The target is caffeoyl-CoA O-methyltransferase from Hexacorallia.

Target sequence: MVGHLESQFLKMMAQIANAKRVLDVGTFTGMSAMAFAEGIPPDGQVVTIEFDQTIASTADKLFRDSAQAHKLALKVGDAVDVMTDLKSAQEKFDIIFLDAAKDQYITYYHLALSMLTPTGFILADNSLCALLYDPDDSRRQALHDFNQLVKNDKRVEQLALPFREGVSIIRPKN

Starting minibinder sequence: LKEYFERLNKILDKPDPSDADFDEWKRLMLEAAKHIKSGDGYLAAAEMLMKGFARQEQAELEQAARKARNN

Co-folded model of the target and the binder:
Amino acid sequence: MVGHLESQFLKMMAQIANAKRVLDVGTFTGMSAMAFAEGIPPDGQVVTIEFDQTIASTADKLFRDSAQAHKLALKVGDAVDVMTDLKSAQEKFDIIFLDAAKDQYITYYHLALSMLTPTGFILADNSLCALLYDPDDSRRQALHDFNQLVKNDKRVEQLALPFREGVSIIRPKN
Amino acid sequence: LKEYFERLNKILDKPDPSDADFDEWKRLMLEAAKHIKSGDGYLAAAEMLMKGFARQEQAELEQAARKARNN
């Protein structure tokens, strides 16, 4: 049920934003990539990144069997490496969705800001879930540091709401 | 866009919105999005979308809690 609402939210975010190119950082089951693919036009693309080859193989099977197959491009590798290659290729995205290693969110954020279209957004999933980790878990401090960085970044404006475990929308100031 | 947001908020402000209410809300939200003309409009629409889904999540959690107490 909750996962179904998240999928509808992601699809509608893409529809409302008139997004054509989406970067999905953290494929996992492929549900987020599929939701974005449903929300973009037929000539759009979702680029989705997964580190784990076994997880990626499962998601790829889902993608190949779907009506959205032609909009989905799965890249297997470390997300920082893949994003760096995309930046070097001067690729831009209308939505960049962060849902991977929490301790890498600051690195993802800097890369993502450099790859947004003029009207693009970063969506950071689980941005408010720091308290779900044990006090000495490095991911707790990493999420706190990420949230503080974004809060103090004068280049962007942000909105965070308690949907699920926190979703942050971050965009460059015009 | 203002008129659409007033209608959208009226649905979310109901004390116990039904599944049909949320379906109508989503339809109306997509219709409202056709009238966005600026970057500020897109951010306002994104905020409204998050508000609507947060409200639906709240409603579903409350319903599940009531069922758990009654069973």

Every structure and every change in binding described here comes from computation, not from measurement.

The first step is F53Y, in the binder's third helix, where F53 lies against target residues L5, Q8, F9, M12 and F163. The variant's predicted grip on the target is far looser than that of the starting design. Y53 keeps these neighbors except for F163. Tyrosine differs only by a hydroxyl, so the likely cause is an extra polar group crowding a mostly nonpolar site, where it sheds water without gaining a hydrogen bond.

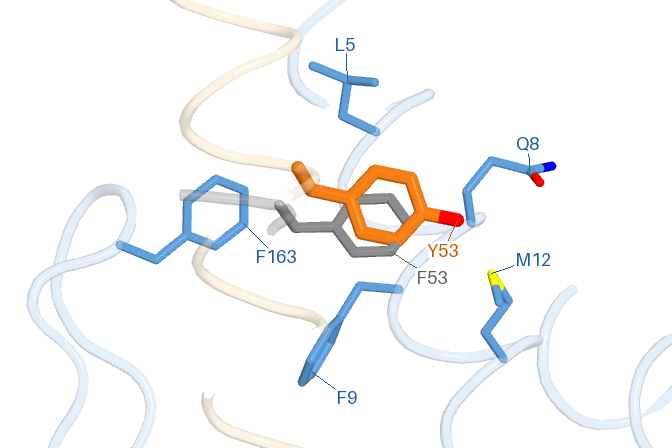
F53Y among target L5, Q8, F9, M12 and F163, with the old side chain gray, the new one orange and the target's residues blue. Dashes in these pictures mark polar contacts in a single prediction; the text counts only contacts that most of the models share.

M29V alters the binder's second helix, where M29 rests on target M12 and I16. Its computed effect is to reduce engagement relative to the starting design. V29 touches M12 but no longer reaches I16. Valine is shorter and branches next to the backbone, so it probably fills the space less well than flexible methionine and is less comfortable in a helix.

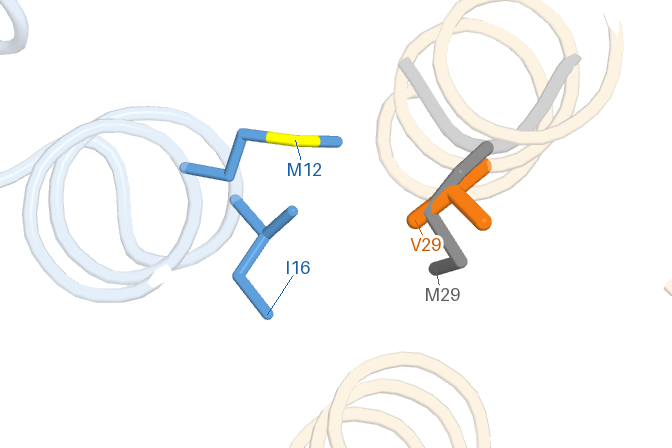
M29V beside target M12 and I16.

Also in the second helix, K26L replaces a lysine that hydrogen-bonds to target Q8 and leans on M12. This edit seems to hurt predicted binding severely. The variant has no reliably modelled position on the target, so its contacts cannot be read. Leucine's side chain cannot donate a hydrogen bond, which makes loss of the link to Q8 a plausible cause.

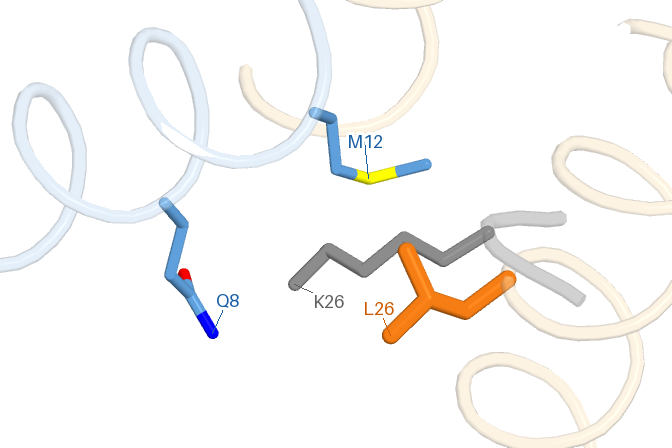
K26L with target Q8 and M12.

K26A puts a small side chain in place of the same lysine, the partner of target Q8 and M12. Set against the starting design, the variant is predicted to bind far worse. A26 still touches M12, but the hydrogen bond is gone, and binder M29 loses contact with target I16. Since both a large and a small nonpolar replacement fare badly, lysine's polar tip is probably what matters.

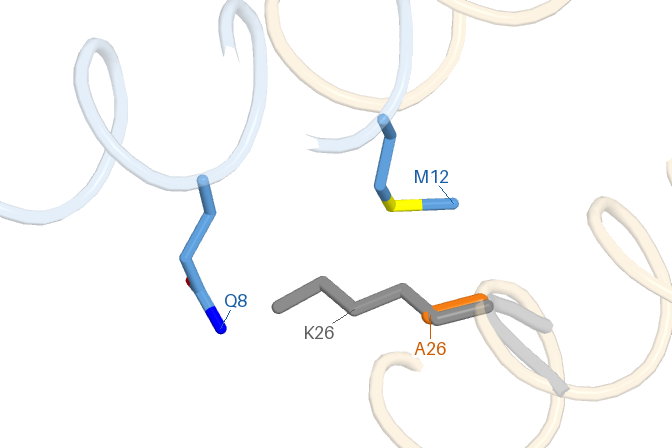
K26A with target Q8 and M12.

E47I changes a glutamate in the binder's third helix that lies against target L159. The modelled grip is about as tight as before. I47 touches the same leucine and finds no new partner. The carbon portion of glutamate may already supply all the contact that this spot rewards.

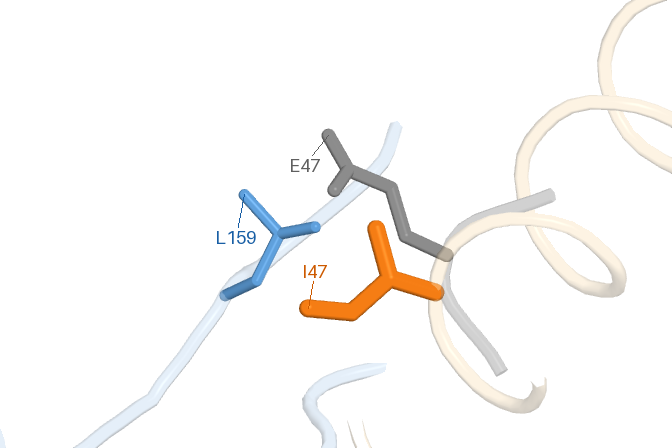
E47I next to target L159.

The next step, I36A, is in a binder loop, where I36 only grazes target I16. Predicted engagement is comparable to that of the starting design. A36 makes no consistent contact with the target, while elsewhere binder E57 comes to rest on target R164. The isoleucine apparently contributes little to the interface.

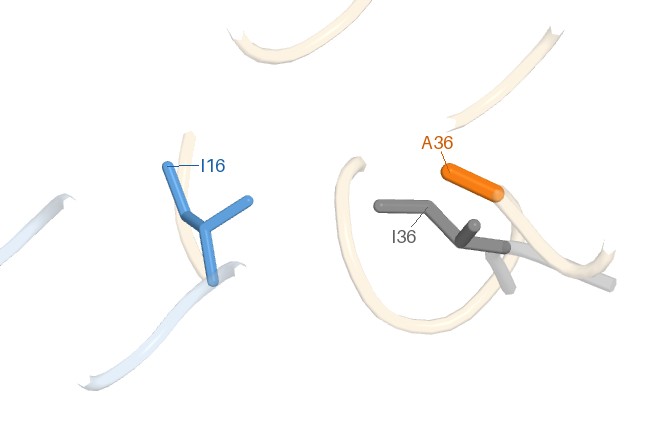
I36A near target I16.

E47Q returns to the binder glutamate beside target L159 and exchanges its acid for an amide. The edit seems not to matter for computed binding. Q47 keeps the contact with L159. With charged, neutral polar and nonpolar residues all faring alike, this position appears indifferent to charge.

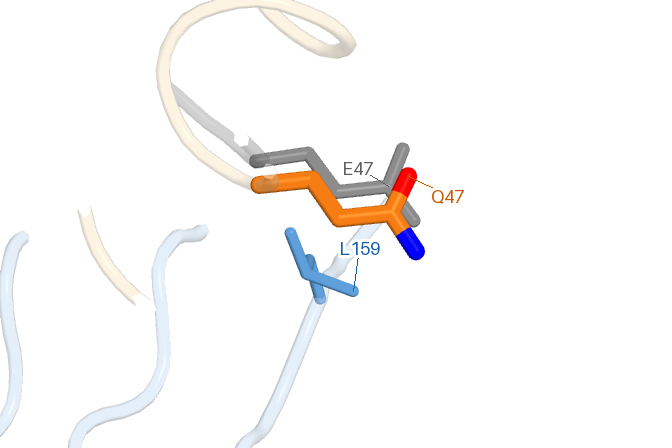
E47Q next to target L159.

A54K lengthens a third-helix residue of the binder that just brushes target F163. Compared with the starting design, the variant is essentially indistinguishable in predicted binding. K54 skims P162 and F163 without settling on either. It probably sits at the rim of the interface, where a long charged chain can stay in water.

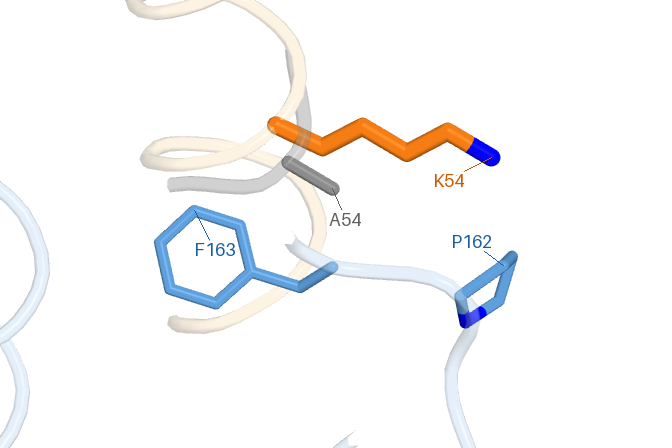
A54K near target P162 and F163.

L43M lies early in the binder's third helix, where L43 makes only glancing contact with target E157 and R171. The variant's predicted grip is tighter than before, and it becomes the best design so far, so M43 is carried forward. The methionine settles against E157, I169 and R171 on the target's strands. Its longer, unbranched chain likely reaches nonpolar surface that leucine misses, including the carbon stems of the charged residues.

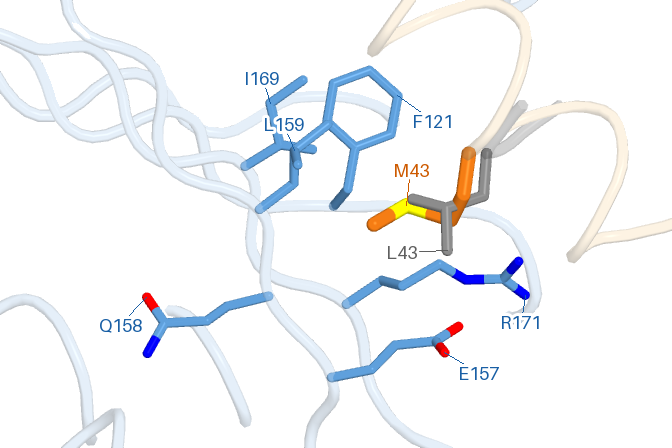
L43M with target F121, E157, Q158, L159, I169 and R171.

On this new background, A46V enlarges a third-helix alanine that sits against target M13. Computed engagement is comparable to that of the best design so far. V46 adds contact with target I169, binder Y42 meets target F121, and binder D40 is no longer close to the like charge of target E157. However, binder M43 loses I169. The valine may largely be taking over surface that methionine already covered, and the edit is not kept.

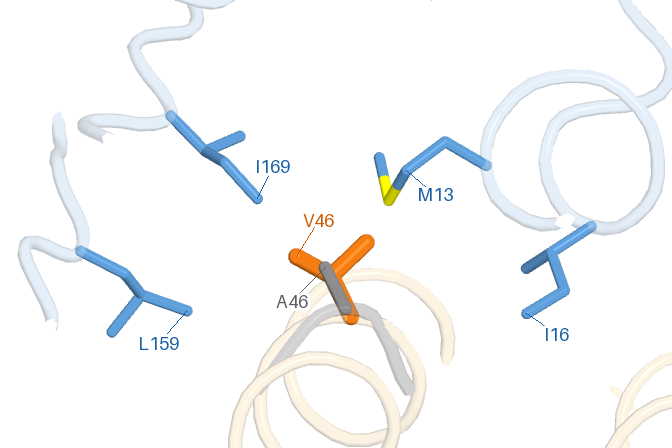
A46V with target M13, I16, L159 and I169.

F53L replaces the binder ring that lies among target L5, Q8, F9, M12 and F163. The edit seems to make little difference to predicted binding, and F53 stays. L53 holds L5, Q8 and F9 but gives up M12 and F163. Its neighbors adjust: binder M50 takes up F163 while leaving V167 and I169, binder M43 gains L159, and binder Q56 loses L5. This repacking may compensate for the smaller side chain. Because leucine also loses F163, tyrosine's large penalty is better attributed to its hydroxyl than to that missing contact.

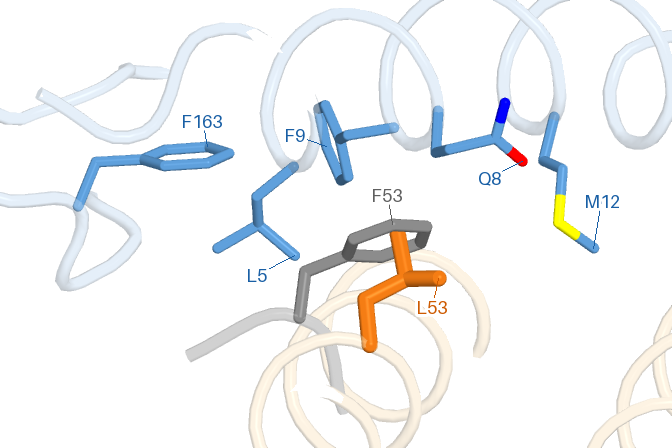
F53L among target L5, Q8, F9, M12 and F163.

A33M is in the binder's second helix, where A33 lies against target I16. Set against the best design so far, the variant is far inferior in modelled binding. M33 touches Q15 as well as I16, so the contacts alone do not explain the drop. The helices may approach too closely here to fit a long side chain without strain.

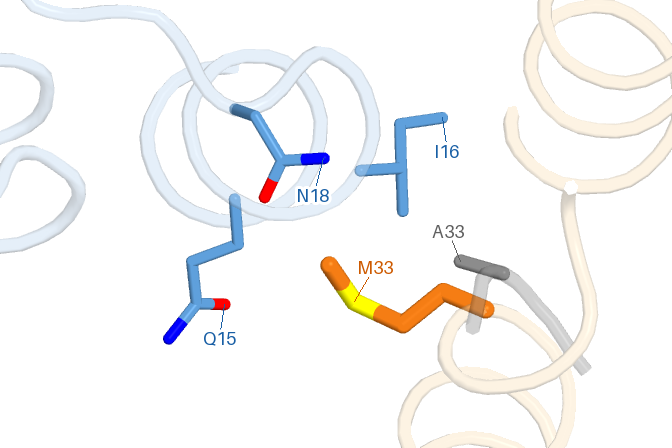
A33M beside target Q15, I16 and N18.

Y42F removes the hydroxyl from a third-helix tyrosine of the binder that rests on target I16 and A17. Predicted engagement improves, and the variant, carrying both M43 and F42, becomes the best design so far. F42 keeps I16 and A17 and adds M13 and F121, while binder D40 forms a salt bridge with target R171. Without the hydroxyl, the ring can probably sit deeper in this nonpolar patch, and the salt bridge may share in the gain.

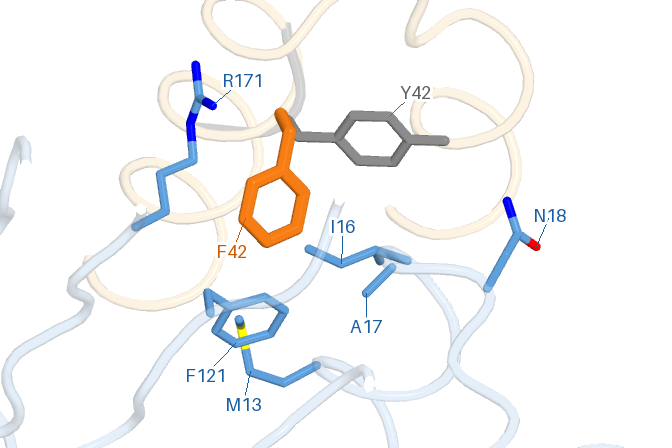
Y42F with target M13, I16, A17, N18, F121 and R171.

A45V enlarges a binder alanine in the third helix that is only just in reach of target I16. The edit seems not to matter for computed binding, and it is not kept. V45 makes firmer contact with I16, but binder M29 loses target M12 and binder F42 loses target M13. The gain and the losses may cancel.

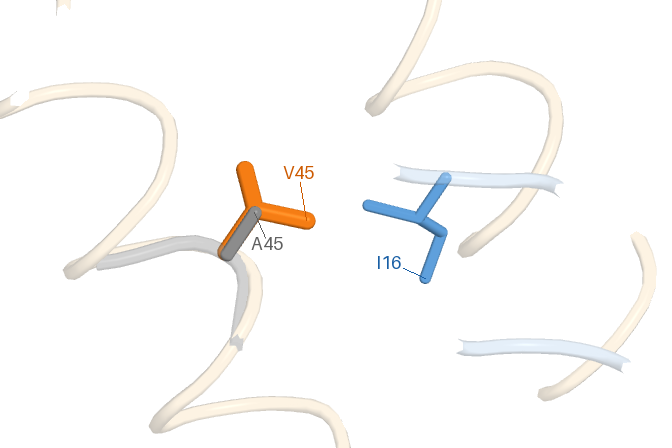
A45V beside target I16.

A45M tries a longer side chain in place of the same alanine at the edge of target I16. Against the best design so far, predicted binding is indistinguishable. M45 only brushes I16, and binder M29 again loses target M12. Extra bulk here seems to disturb neighboring contacts without a net return.

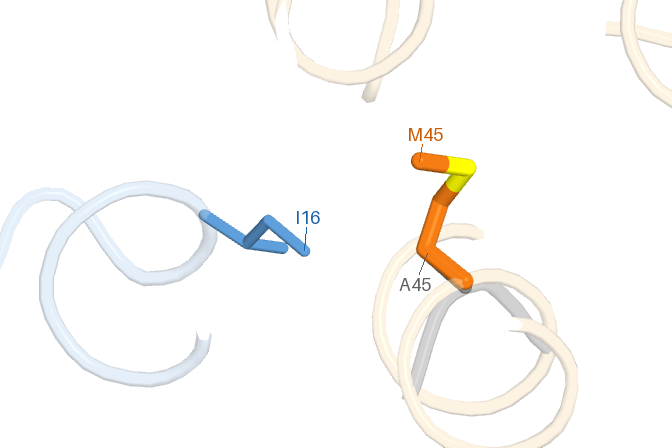
A45M beside target I16.

The best design overall carries L43M and Y42F. It is predicted to bind far better than the starting design, and its interface is modelled with confidence.

Final sequence: LKEYFERLNKILDKPDPSDADFDEWKRLMLEAAKHIKSGDGFMAAAEMLMKGFARQEQAELEQAARKARNN

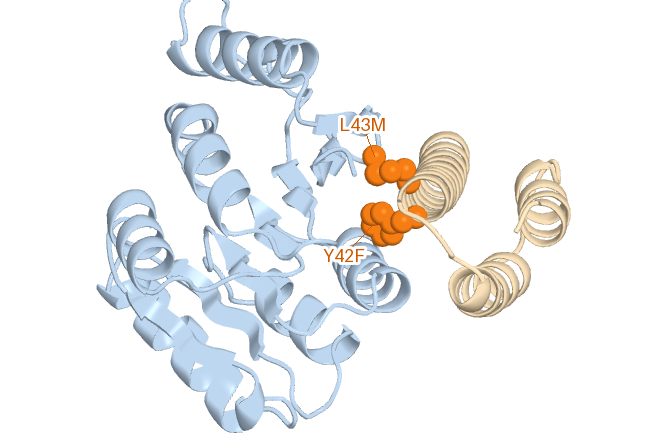
The whole final complex, with the target pale blue, the binder pale orange and the side chains that differ from the start as orange spheres.

The predictions favor a binder that covers the nonpolar surface formed by target L5, F9, M12, M13 and I16 and the adjoining strands. Binder position 42 does better with phenylalanine than tyrosine, reaching target M13, I16, A17 and F121. Position 43 does better with flexible methionine than leucine, lying across target E157 to L159, I169 and R171. Position 53 needs a nonpolar side chain, with phenylalanine and leucine both serving. Position 29 prefers methionine to valine, although its contact with target I16 is absent from the final model and so may not be the reason. Binder L30, L49 and M50 also cover this surface, but no step tests them.

Among polar contacts, the predictions most clearly favor keeping binder K26 with its hydrogen bond to target Q8. The final model also pairs target R171 with binder D40 and the backbone of G39, the backbone of target R164 with binder E57, and target H4 with binder E60, though none of these is tested separately.

The predictions disfavor a hydroxyl on the rings at binder positions 42 and 53, a nonpolar residue at 26, and a long side chain at 33, where alanine fits. Positions 36, 45, 46, 47 and 54 tolerate the edits tried but gain nothing from them. An added contact is expected to help chiefly where there is room for it and where it leaves the neighboring contacts in place.